# Antibody Fv mutants against a Chloroflexota winged helix-turn-helix protein

Target, a winged helix-turn-helix domain-containing protein from Chloroflexota: MARKANKNELQRLDDAIGSQPGHKSGFWARRFGWSREKTNRHLTTLNDEGFLYFEDDRGGLHPFDPDE

Starting Fv, with each chain numbered sequentially: VH: QVQLQQSAAELARPGASVKMSCKASGYIFTQFPIHWIKQRPGQGLEWIGYIFAYKDEIEYNQKFRDKTTLTADKSSSTAYMQLSSLTSEDSAVYYCARKALFFNVFAYWGQGTLVTVSA VL: QAVVTQESALTTSPGETVTLTCRSSTGAIDDDDYVNWVQEKPDHLFTGLIGGNFIRMPGVPARFSGSLIGDKAALTITGAQTEDEAIYFCALLIDDVRVFGGGTKLTVL

The two are predicted to dock like this:
Amino acid sequence: MARKANKNELQRLDDAIGSQPGHKSGFWARRFGWSREKTNRHLTTLNDEGFLYFEDDRGGLHPFDPDE
Amino acid sequence: QVQLQQSAAELARPGASVKMSCKASGYIFTQFPIHWIKQRPGQGLEWIGYIFAYKDEIEYNQKFRDKTTLTADKSSSTAYMQLSSLTSEDSAVYYCARKALFFNVFAYWGQGTLVTVSA
Amino acid sequence: QAVVTQESALTTSPGETVTLTCRSSTGAIDDDDYVNWVQEKPDHLFTGLIGGNFIRMPGVPARFSGSLIGDKAALTITGAQTEDEAIYFCALLIDDVRVFGGGTKLTVL
Repeated sequence: MARKANKNELQRLDDAIGSQPGHKSGFWARRFGWSREKTNRHLTTLNDEGFLYFEDDRGGLHPFDPDE
Repeated sequence: QVQLQQSAAELARPGASVKMSCKASGYIFTQFPIHWIKQRPGQGLEWIGYIFAYKDEIEYNQKFRDKTTLTADKSSSTAYMQLSSLTSEDSAVYYCARKALFFNVFAYWGQGTLVTVSA
Repeated sequence: QAVVTQESALTTSPGETVTLTCRSSTGAIDDDDYVNWVQEKPDHLFTGLIGGNFIRMPGVPARFSGSLIGDKAALTITGAQTEDEAIYFCALLIDDVRVFGGGTKLTVL
């Protein structure tokens, strides 16, 4: 149950970042109603699973494609 | 493991230029900007700027815009900083640094390049 | 020109709790400022501790925590240890310039 709920939340976060790049992790935490710690764990998990991001100078998150 | 290996110390005269390097390993070089930071004894840390090879993006602290030139070579995963028109105020340790994946923190630092400007 | 201010020096003892602060001349530090904290140990050994005001970097001991207190950012060491003797810098982005504080020399006696 908790693992499946996390997988759904991970997909929602990745889709949202892809659709609206340039927002800080705090924005996503507020948008999804997650703690900063939970949001950090989700971002770390996404990165470990190969969903890559770069952080702009303001801290905003963007999809990263190493072939671009 | 992320490593930033900086070039050796430089001894230079006033008015000269020096170019130092920062070779990155252990990660995808283009995923992260390389930041440069100056430390003079007793003066703390000053942010110089960054180069983000992925977007060919360079940002300078205005204080250093006329002093520094940042470049990068994607094929060797190496960033460079050139200091021009050297004065005694440029004597410092210069660091390259990379931020963590998230949360805008300088997690990884090179060992520093000491520049000494003396007549 | 923006200034970030930290205590110049603090002294503590092993086992004690100590709090280092970071203040911006441009106003209150808030959730969107993303203050980061960096430790400098002897021989210019720099390590990132805290990012995003609150988030501990991997491998950083749990005794380190970041917070916002009033208008300032804070780094708290709960149960300081002798190896925590170091210089601690905060930094934040002000008008597209990354500004470091002057650094706090922490002595653990």

All structures and binding outcomes were predicted by computation rather than measured.

## 1. Heavy-chain p.Tyr54Glu and light-chain p.Asp32Tyr

Predicted binding after heavy-chain p.Tyr54Glu and light-chain p.Asp32Tyr was far weaker, and the starting design remained the parent sequence. Tyr54 had packed against target Phe54, Phe64 and Glu68, while Asp32 had hydrogen-bonded to target Lys24 and formed a salt bridge with Arg30. The mutant could not be placed reliably, so losing either the ring or the charge may have been responsible.

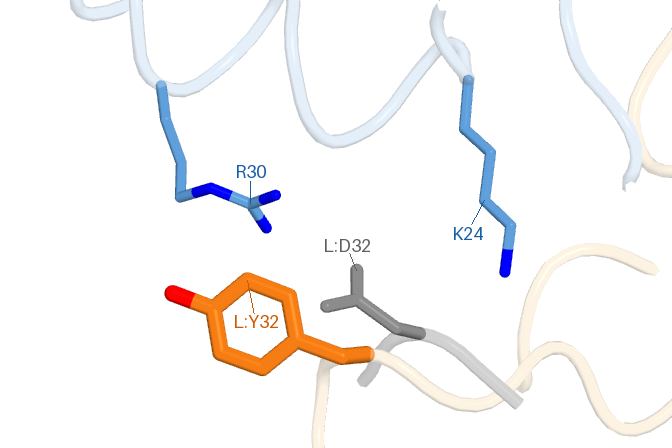
Light-chain p.Asp32Tyr overlaid on the parent pose near target Lys24 and Arg30, with the old side chain gray, the new one orange and target residues blue. In every panel, a dashed line is a polar contact in that particular model; the text counts only contacts that most of the models share.

## 2. Heavy-chain p.Leu101Gln

The computed binding call for heavy-chain p.Leu101Gln was a loss, and the replacement was dropped. Glutamine kept leucine's packing against target Asn47 and added a hydrogen bond to the Tyr53 backbone. These contacts did not explain the decline, although burying a polar amide may have been costly.

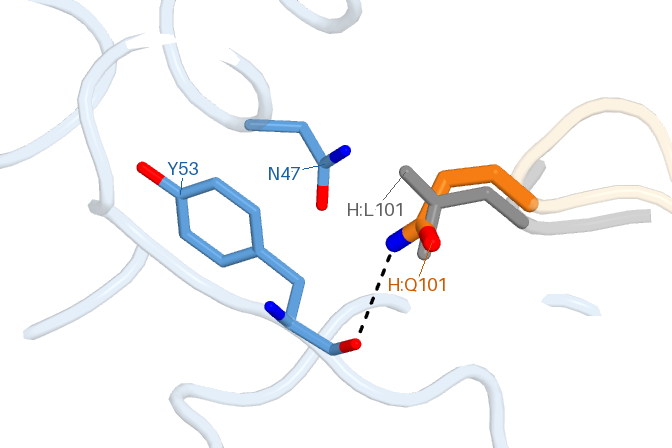
Heavy-chain p.Leu101Gln with target Asn47 and Tyr53.

## 3. Light-chain p.Phe54Val

For this binder, light-chain p.Phe54Val was predicted to be roughly binding-neutral and was not kept. The ring had rested on target Arg36, whereas valine made no persistent contact. Heavy-chain Phe103 also left target Ser25, suggesting that neither interaction was essential.

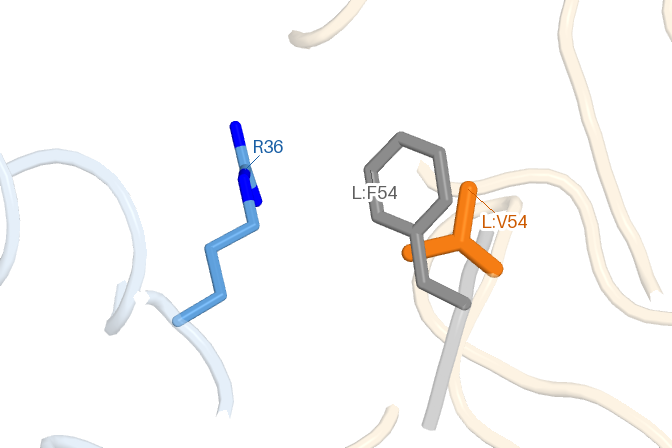
Light-chain p.Phe54Val with target Arg36.

## 4. Heavy-chain p.Phe102Asn and light-chain p.Leu93Arg

Modelled binding after heavy-chain p.Phe102Asn and light-chain p.Leu93Arg was stronger, and this mutant became the parent sequence. Like leucine, Arg93 packed against target Arg58, now with like charges adjacent, but it also reached Asp57 and hydrogen-bonded to its backbone. Asn102 retained target Leu43 but gave up Tyr53 and Leu61, and light-chain Tyr34 lost its bonds to target Ser25. The Asp57 contacts may have offset these losses, though neither replacement was tested alone.

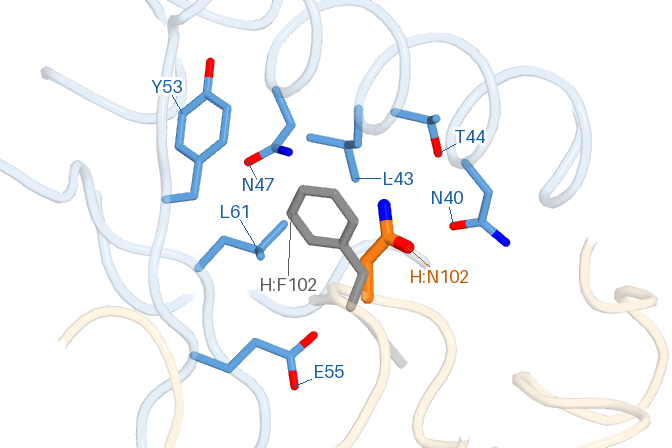
Heavy-chain p.Phe102Asn with target residues including Leu43, Tyr53 and Leu61.

## 5. Heavy-chain p.Phe52Arg and light-chain p.Gly52Pro

The predicted call for heavy-chain p.Phe52Arg and light-chain p.Gly52Pro was a large loss, so both were discarded. Arg52 still lay against target Phe54 and added a bond to the Glu55 backbone, while Pro52 lost glycine's marginal contact with target Arg36. Heavy-chain Tyr50 and Tyr54 separated from target Asp57 and Phe54, respectively. Disrupted aromatic packing or a loop strained by proline could have caused the decline.

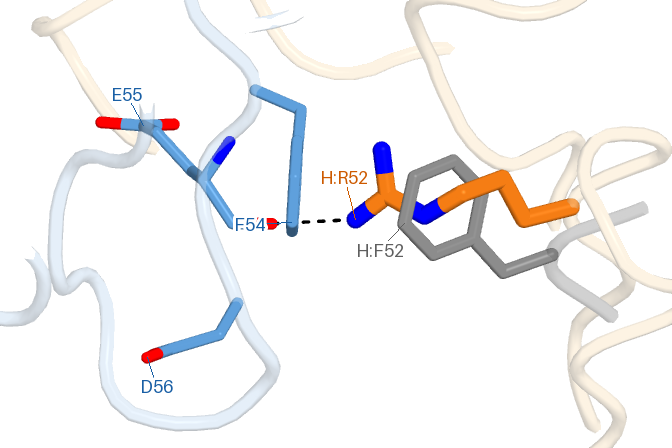
Heavy-chain p.Phe52Arg with target Phe54, Glu55 and Asp56.

## 6. Heavy-chain p.Phe52Gln and p.Phe103Tyr, light-chain p.Arg93Lys

Together, heavy-chain p.Phe52Gln and p.Phe103Tyr and light-chain p.Arg93Lys were predicted to hinder binding greatly, and the parent sequence was retained. Gln52 only grazed target Phe54, while Tyr103 preserved packing on Asn40. Lys93 formed a salt bridge with target Asp57 but left Arg58, and light-chain Asp32 lost its bond to target Lys24. As in mutant 5, removal of the heavy-chain Phe52 ring was a plausible cause.

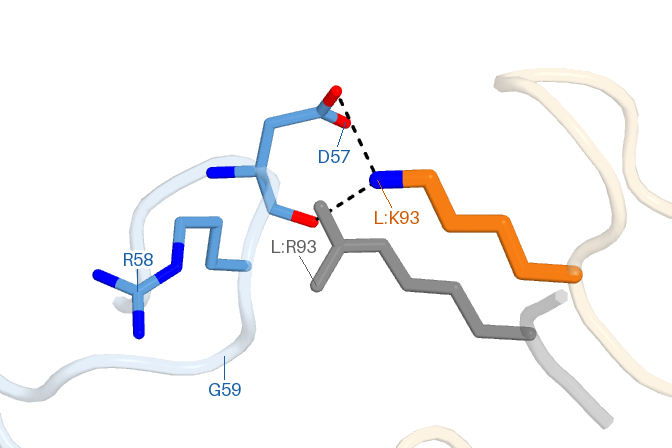
Light-chain p.Arg93Lys with target Asp57, Arg58 and Gly59.

## 7. Heavy-chain p.Ile28Val and light-chain p.Arg98Lys

Computed binding after heavy-chain p.Ile28Val and light-chain p.Arg98Lys was weaker, and neither was kept. The smaller Val28 still packed against target Phe64. Lys98 exchanged arginine's bond to the target Asp57 backbone for a salt bridge, and heavy-chain Tyr50 lost contact with that aspartate. Charge pairing may have been a poor substitute for those interactions.

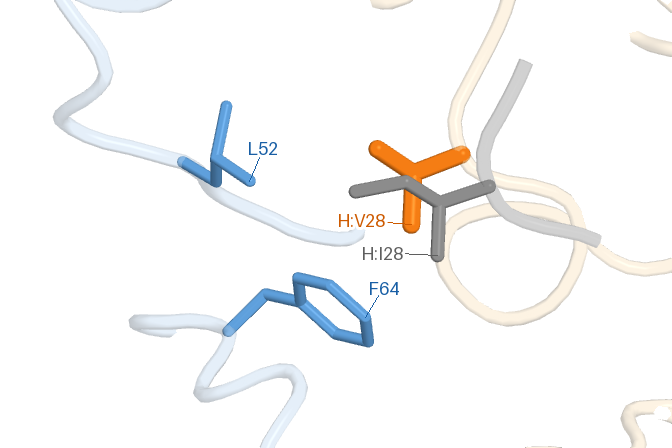
Heavy-chain p.Ile28Val with target Leu52 and Phe64.

## 8. Heavy-chain p.Tyr54Ile and p.Leu101Gln, light-chain p.Ile55Phe

The modelled call for heavy-chain p.Tyr54Ile and p.Leu101Gln with light-chain p.Ile55Phe was a large loss, leaving the parent sequence unchanged. Tyr54 had covered target Phe54 and Phe64 and hydrogen-bonded to Glu68, a combination isoleucine cannot supply. Leu101 had contacted target Asn47 and Tyr53, and Ile55 had contacted Glu37. No dependable pose emerged to apportion the effect, although Gln101 had already been unfavorable alone.

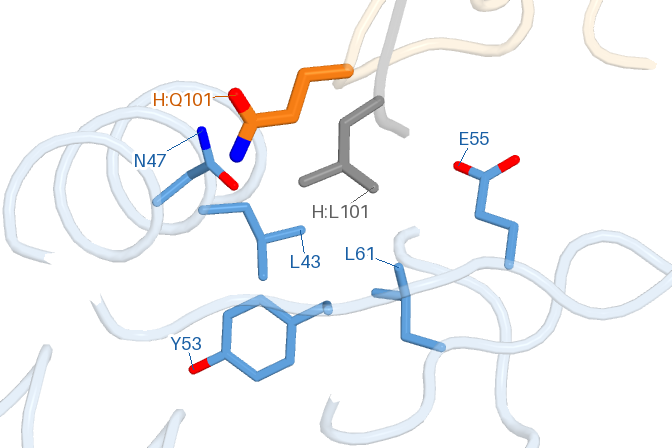
Heavy-chain p.Leu101Gln overlaid on the parent pose near target Leu43, Asn47 and Tyr53.

## 9. Heavy-chain p.Tyr50Glu and p.Leu101Ala, light-chain p.Phe54His

For this binder, heavy-chain p.Tyr50Glu and p.Leu101Ala with light-chain p.Phe54His were predicted to hinder binding severely and were dropped. The original side chains had packed against target Asp57, Asn47 and Tyr53, and Arg36, respectively. The mutant's placement was uncertain, but Glu50 may have repelled target Asp57, and Ala101 offered little surface for packing.

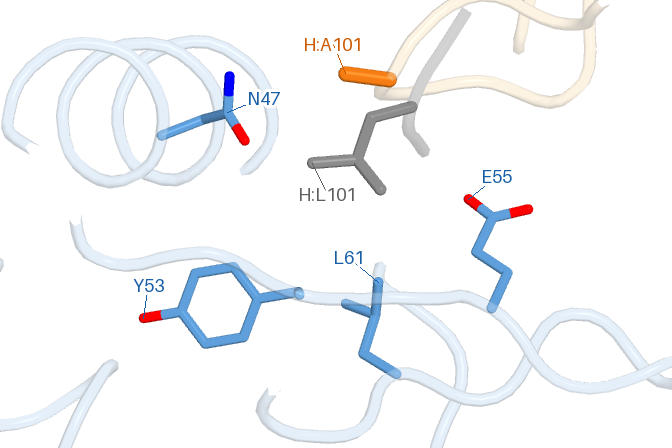
Heavy-chain p.Leu101Ala overlaid on the parent pose near target Asn47, Tyr53, Glu55 and Leu61.

## 10. Heavy-chain p.Gln31Met

Predicted binding after heavy-chain p.Gln31Met was far weaker, and glutamine was retained. Its amide had hydrogen-bonded to target Asn47 and the Tyr53 backbone. Methionine kept the packing on target Phe64 and added Leu52 but made neither bond, suggesting that this position needed polar anchoring more than additional hydrophobic contact.

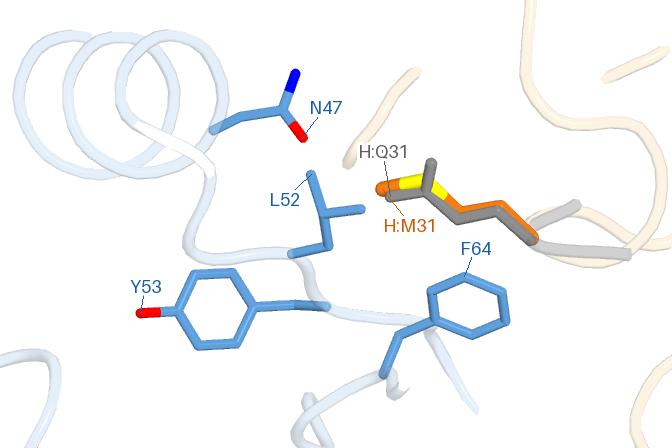
Heavy-chain p.Gln31Met with target Asn47, Leu52, Tyr53 and Phe64.

## 11. Heavy-chain p.Pro33Tyr

The computed call for heavy-chain p.Pro33Tyr was a gain, and the replacement entered the parent sequence. Proline in this CDR-H1 position had made no lasting target contact. Tyrosine packed against target Asp56 and Asp57 and hydrogen-bonded to the Asp57 backbone. Its length and hydroxyl probably let it engage this acidic turn without charge repulsion.

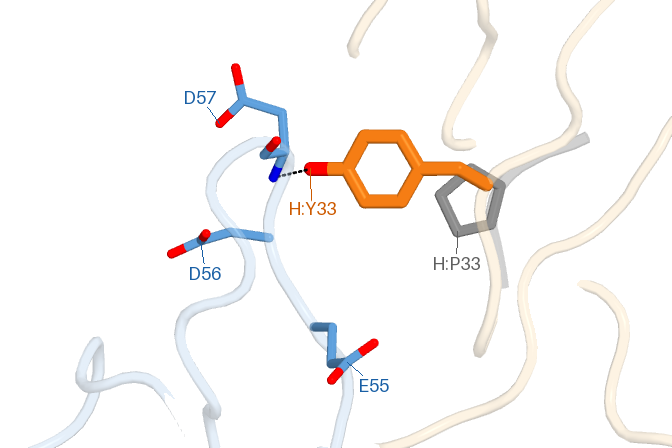
Heavy-chain p.Pro33Tyr with target Glu55, Asp56 and Asp57.

## 12. Heavy-chain p.Asn102Phe and p.Phe103Tyr, light-chain p.Ile55Leu

In combination, heavy-chain p.Asn102Phe and p.Phe103Tyr and light-chain p.Ile55Leu were predicted to help binding, and all were carried forward. Restored Phe102 kept the backbone bond to target Glu55 and extended packing from Leu43 to Thr44, Asn47, Tyr53 and Leu61. Tyr103 only brushed target Asn40, and Leu55 added Glu37 to its Arg36 contact. Heavy-chain Gln31 and Leu101 lost contact with target Asn47. Filling the largely hydrophobic patch with Phe102 was a plausible source of the gain, but it was not isolated, and mutant 4 had improved without that ring.

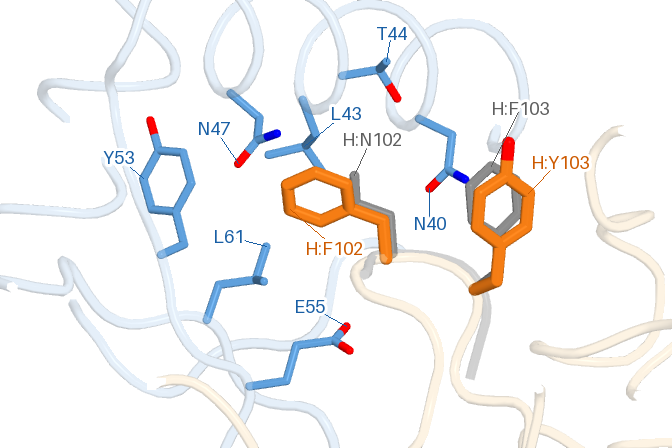
Heavy-chain p.Asn102Phe and p.Phe103Tyr with target residues including Asn40, Leu43, Tyr53 and Leu61.

## 13. Heavy-chain p.Gln31Val and p.Ala100His

Modelled binding after heavy-chain p.Gln31Val and p.Ala100His was far weaker, and both were discarded. Val31 kept contact with target Phe64 but lost the Tyr53 backbone bond, while His100, like alanine, scarcely reached Glu55. Heavy-chain Tyr54 also lost its Phe64 packing and Glu68 bond on the target. The result again suggested a need for the Gln31 amide, though histidine may have contributed.

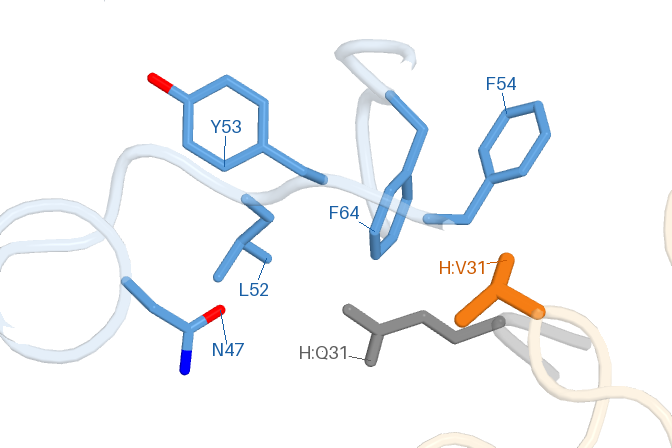
Heavy-chain p.Gln31Val with target residues including Tyr53 and Phe64.

## 14. Light-chain p.Asp31Asn

The predicted call for light-chain p.Asp31Asn was essentially no change, and the parent sequence stood. Both residues made only glancing contact with target Arg36. Neighboring Asp32 lost its salt bridge to target Arg30, suggesting that this pairing contributed little here.

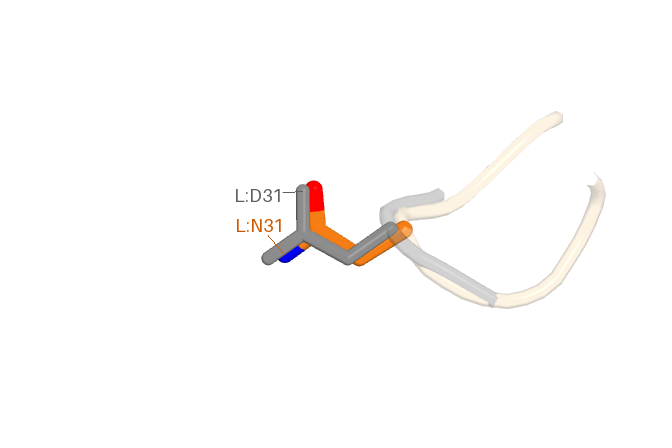
Light-chain p.Asp31Asn, with no target residue close enough to be drawn.

## 15. Light-chain p.Met57Ile and p.Arg93Leu

For this binder, light-chain p.Met57Ile and p.Arg93Leu were predicted to be about binding-neutral and were not adopted. Neither residue at position 57 engaged the target consistently. Leu93 kept the packing on target Arg58 without the charge repulsion, while heavy-chain Tyr33 and light-chain Arg98 each lost an interaction with target Asp57. New heavy-chain contacts with target Phe64 and Asp65 may have compensated.

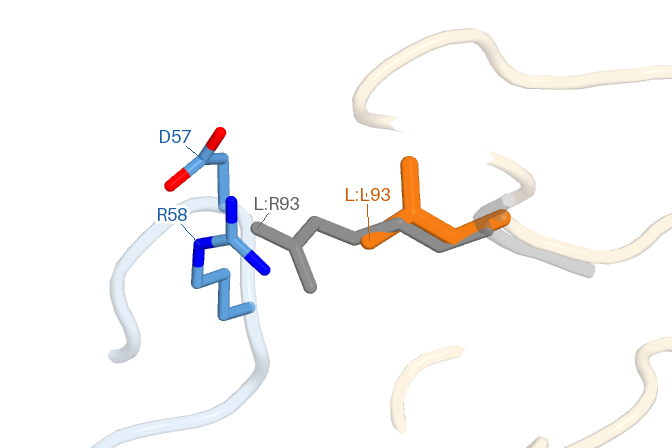
Light-chain p.Arg93Leu with target Asp57 and Arg58.

## Final design and target preferences

Mutant 12 was the best design, with a confidently modelled interface and far stronger predicted binding than the start. It carried heavy-chain p.Pro33Tyr and p.Phe103Tyr and light-chain p.Ile55Leu and p.Leu93Arg.

Final sequence: VH: QVQLQQSAAELARPGASVKMSCKASGYIFTQFYIHWIKQRPGQGLEWIGYIFAYKDEIEYNQKFRDKTTLTADKSSSTAYMQLSSLTSEDSAVYYCARKALFYNVFAYWGQGTLVTVSA VL: QAVVTQESALTTSPGETVTLTCRSSTGAIDDDDYVNWVQEKPDHLFTGLIGGNFLRMPGVPARFSGSLIGDKAALTITGAQTEDEAIYFCALRIDDVRVFGGGTKLTVL

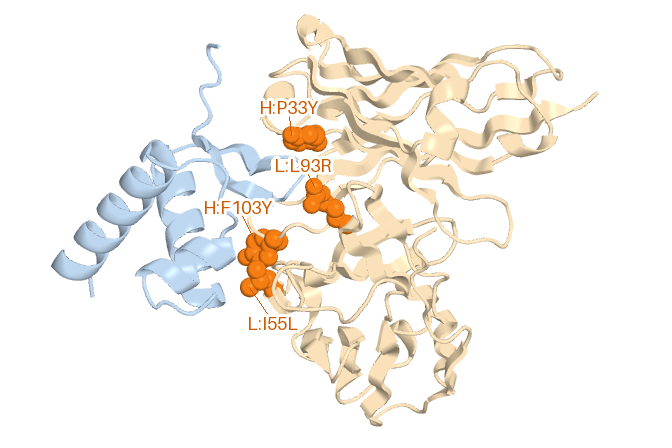
The final complex, with the target pale blue, the binder pale orange and side chains that differ from the start as orange spheres.

The predictions favored a mainly heavy-chain interface. Single replacements supported a hydrogen-bonding glutamine at heavy-chain 31 for the target Tyr53 backbone, tyrosine at 33 for target Asp56 and Asp57, and leucine over glutamine at 101. Combined replacements suggested aromatic rings at heavy-chain 52 and 54 for target Phe54 and Phe64, at 50 for Asp57, and, less certainly, at 102 for the Leu43, Tyr53 and Leu61 patch.

On the light chain, Arg98 appeared preferable to lysine beside target Asp57, whereas positions 31, 54 and 93 tolerated some change. The predictions argued against hydrophobic replacements of heavy-chain Gln31, glutamate near the target's acidic residues, and giving up the aromatic side chains at heavy-chain 50, 52 and 54.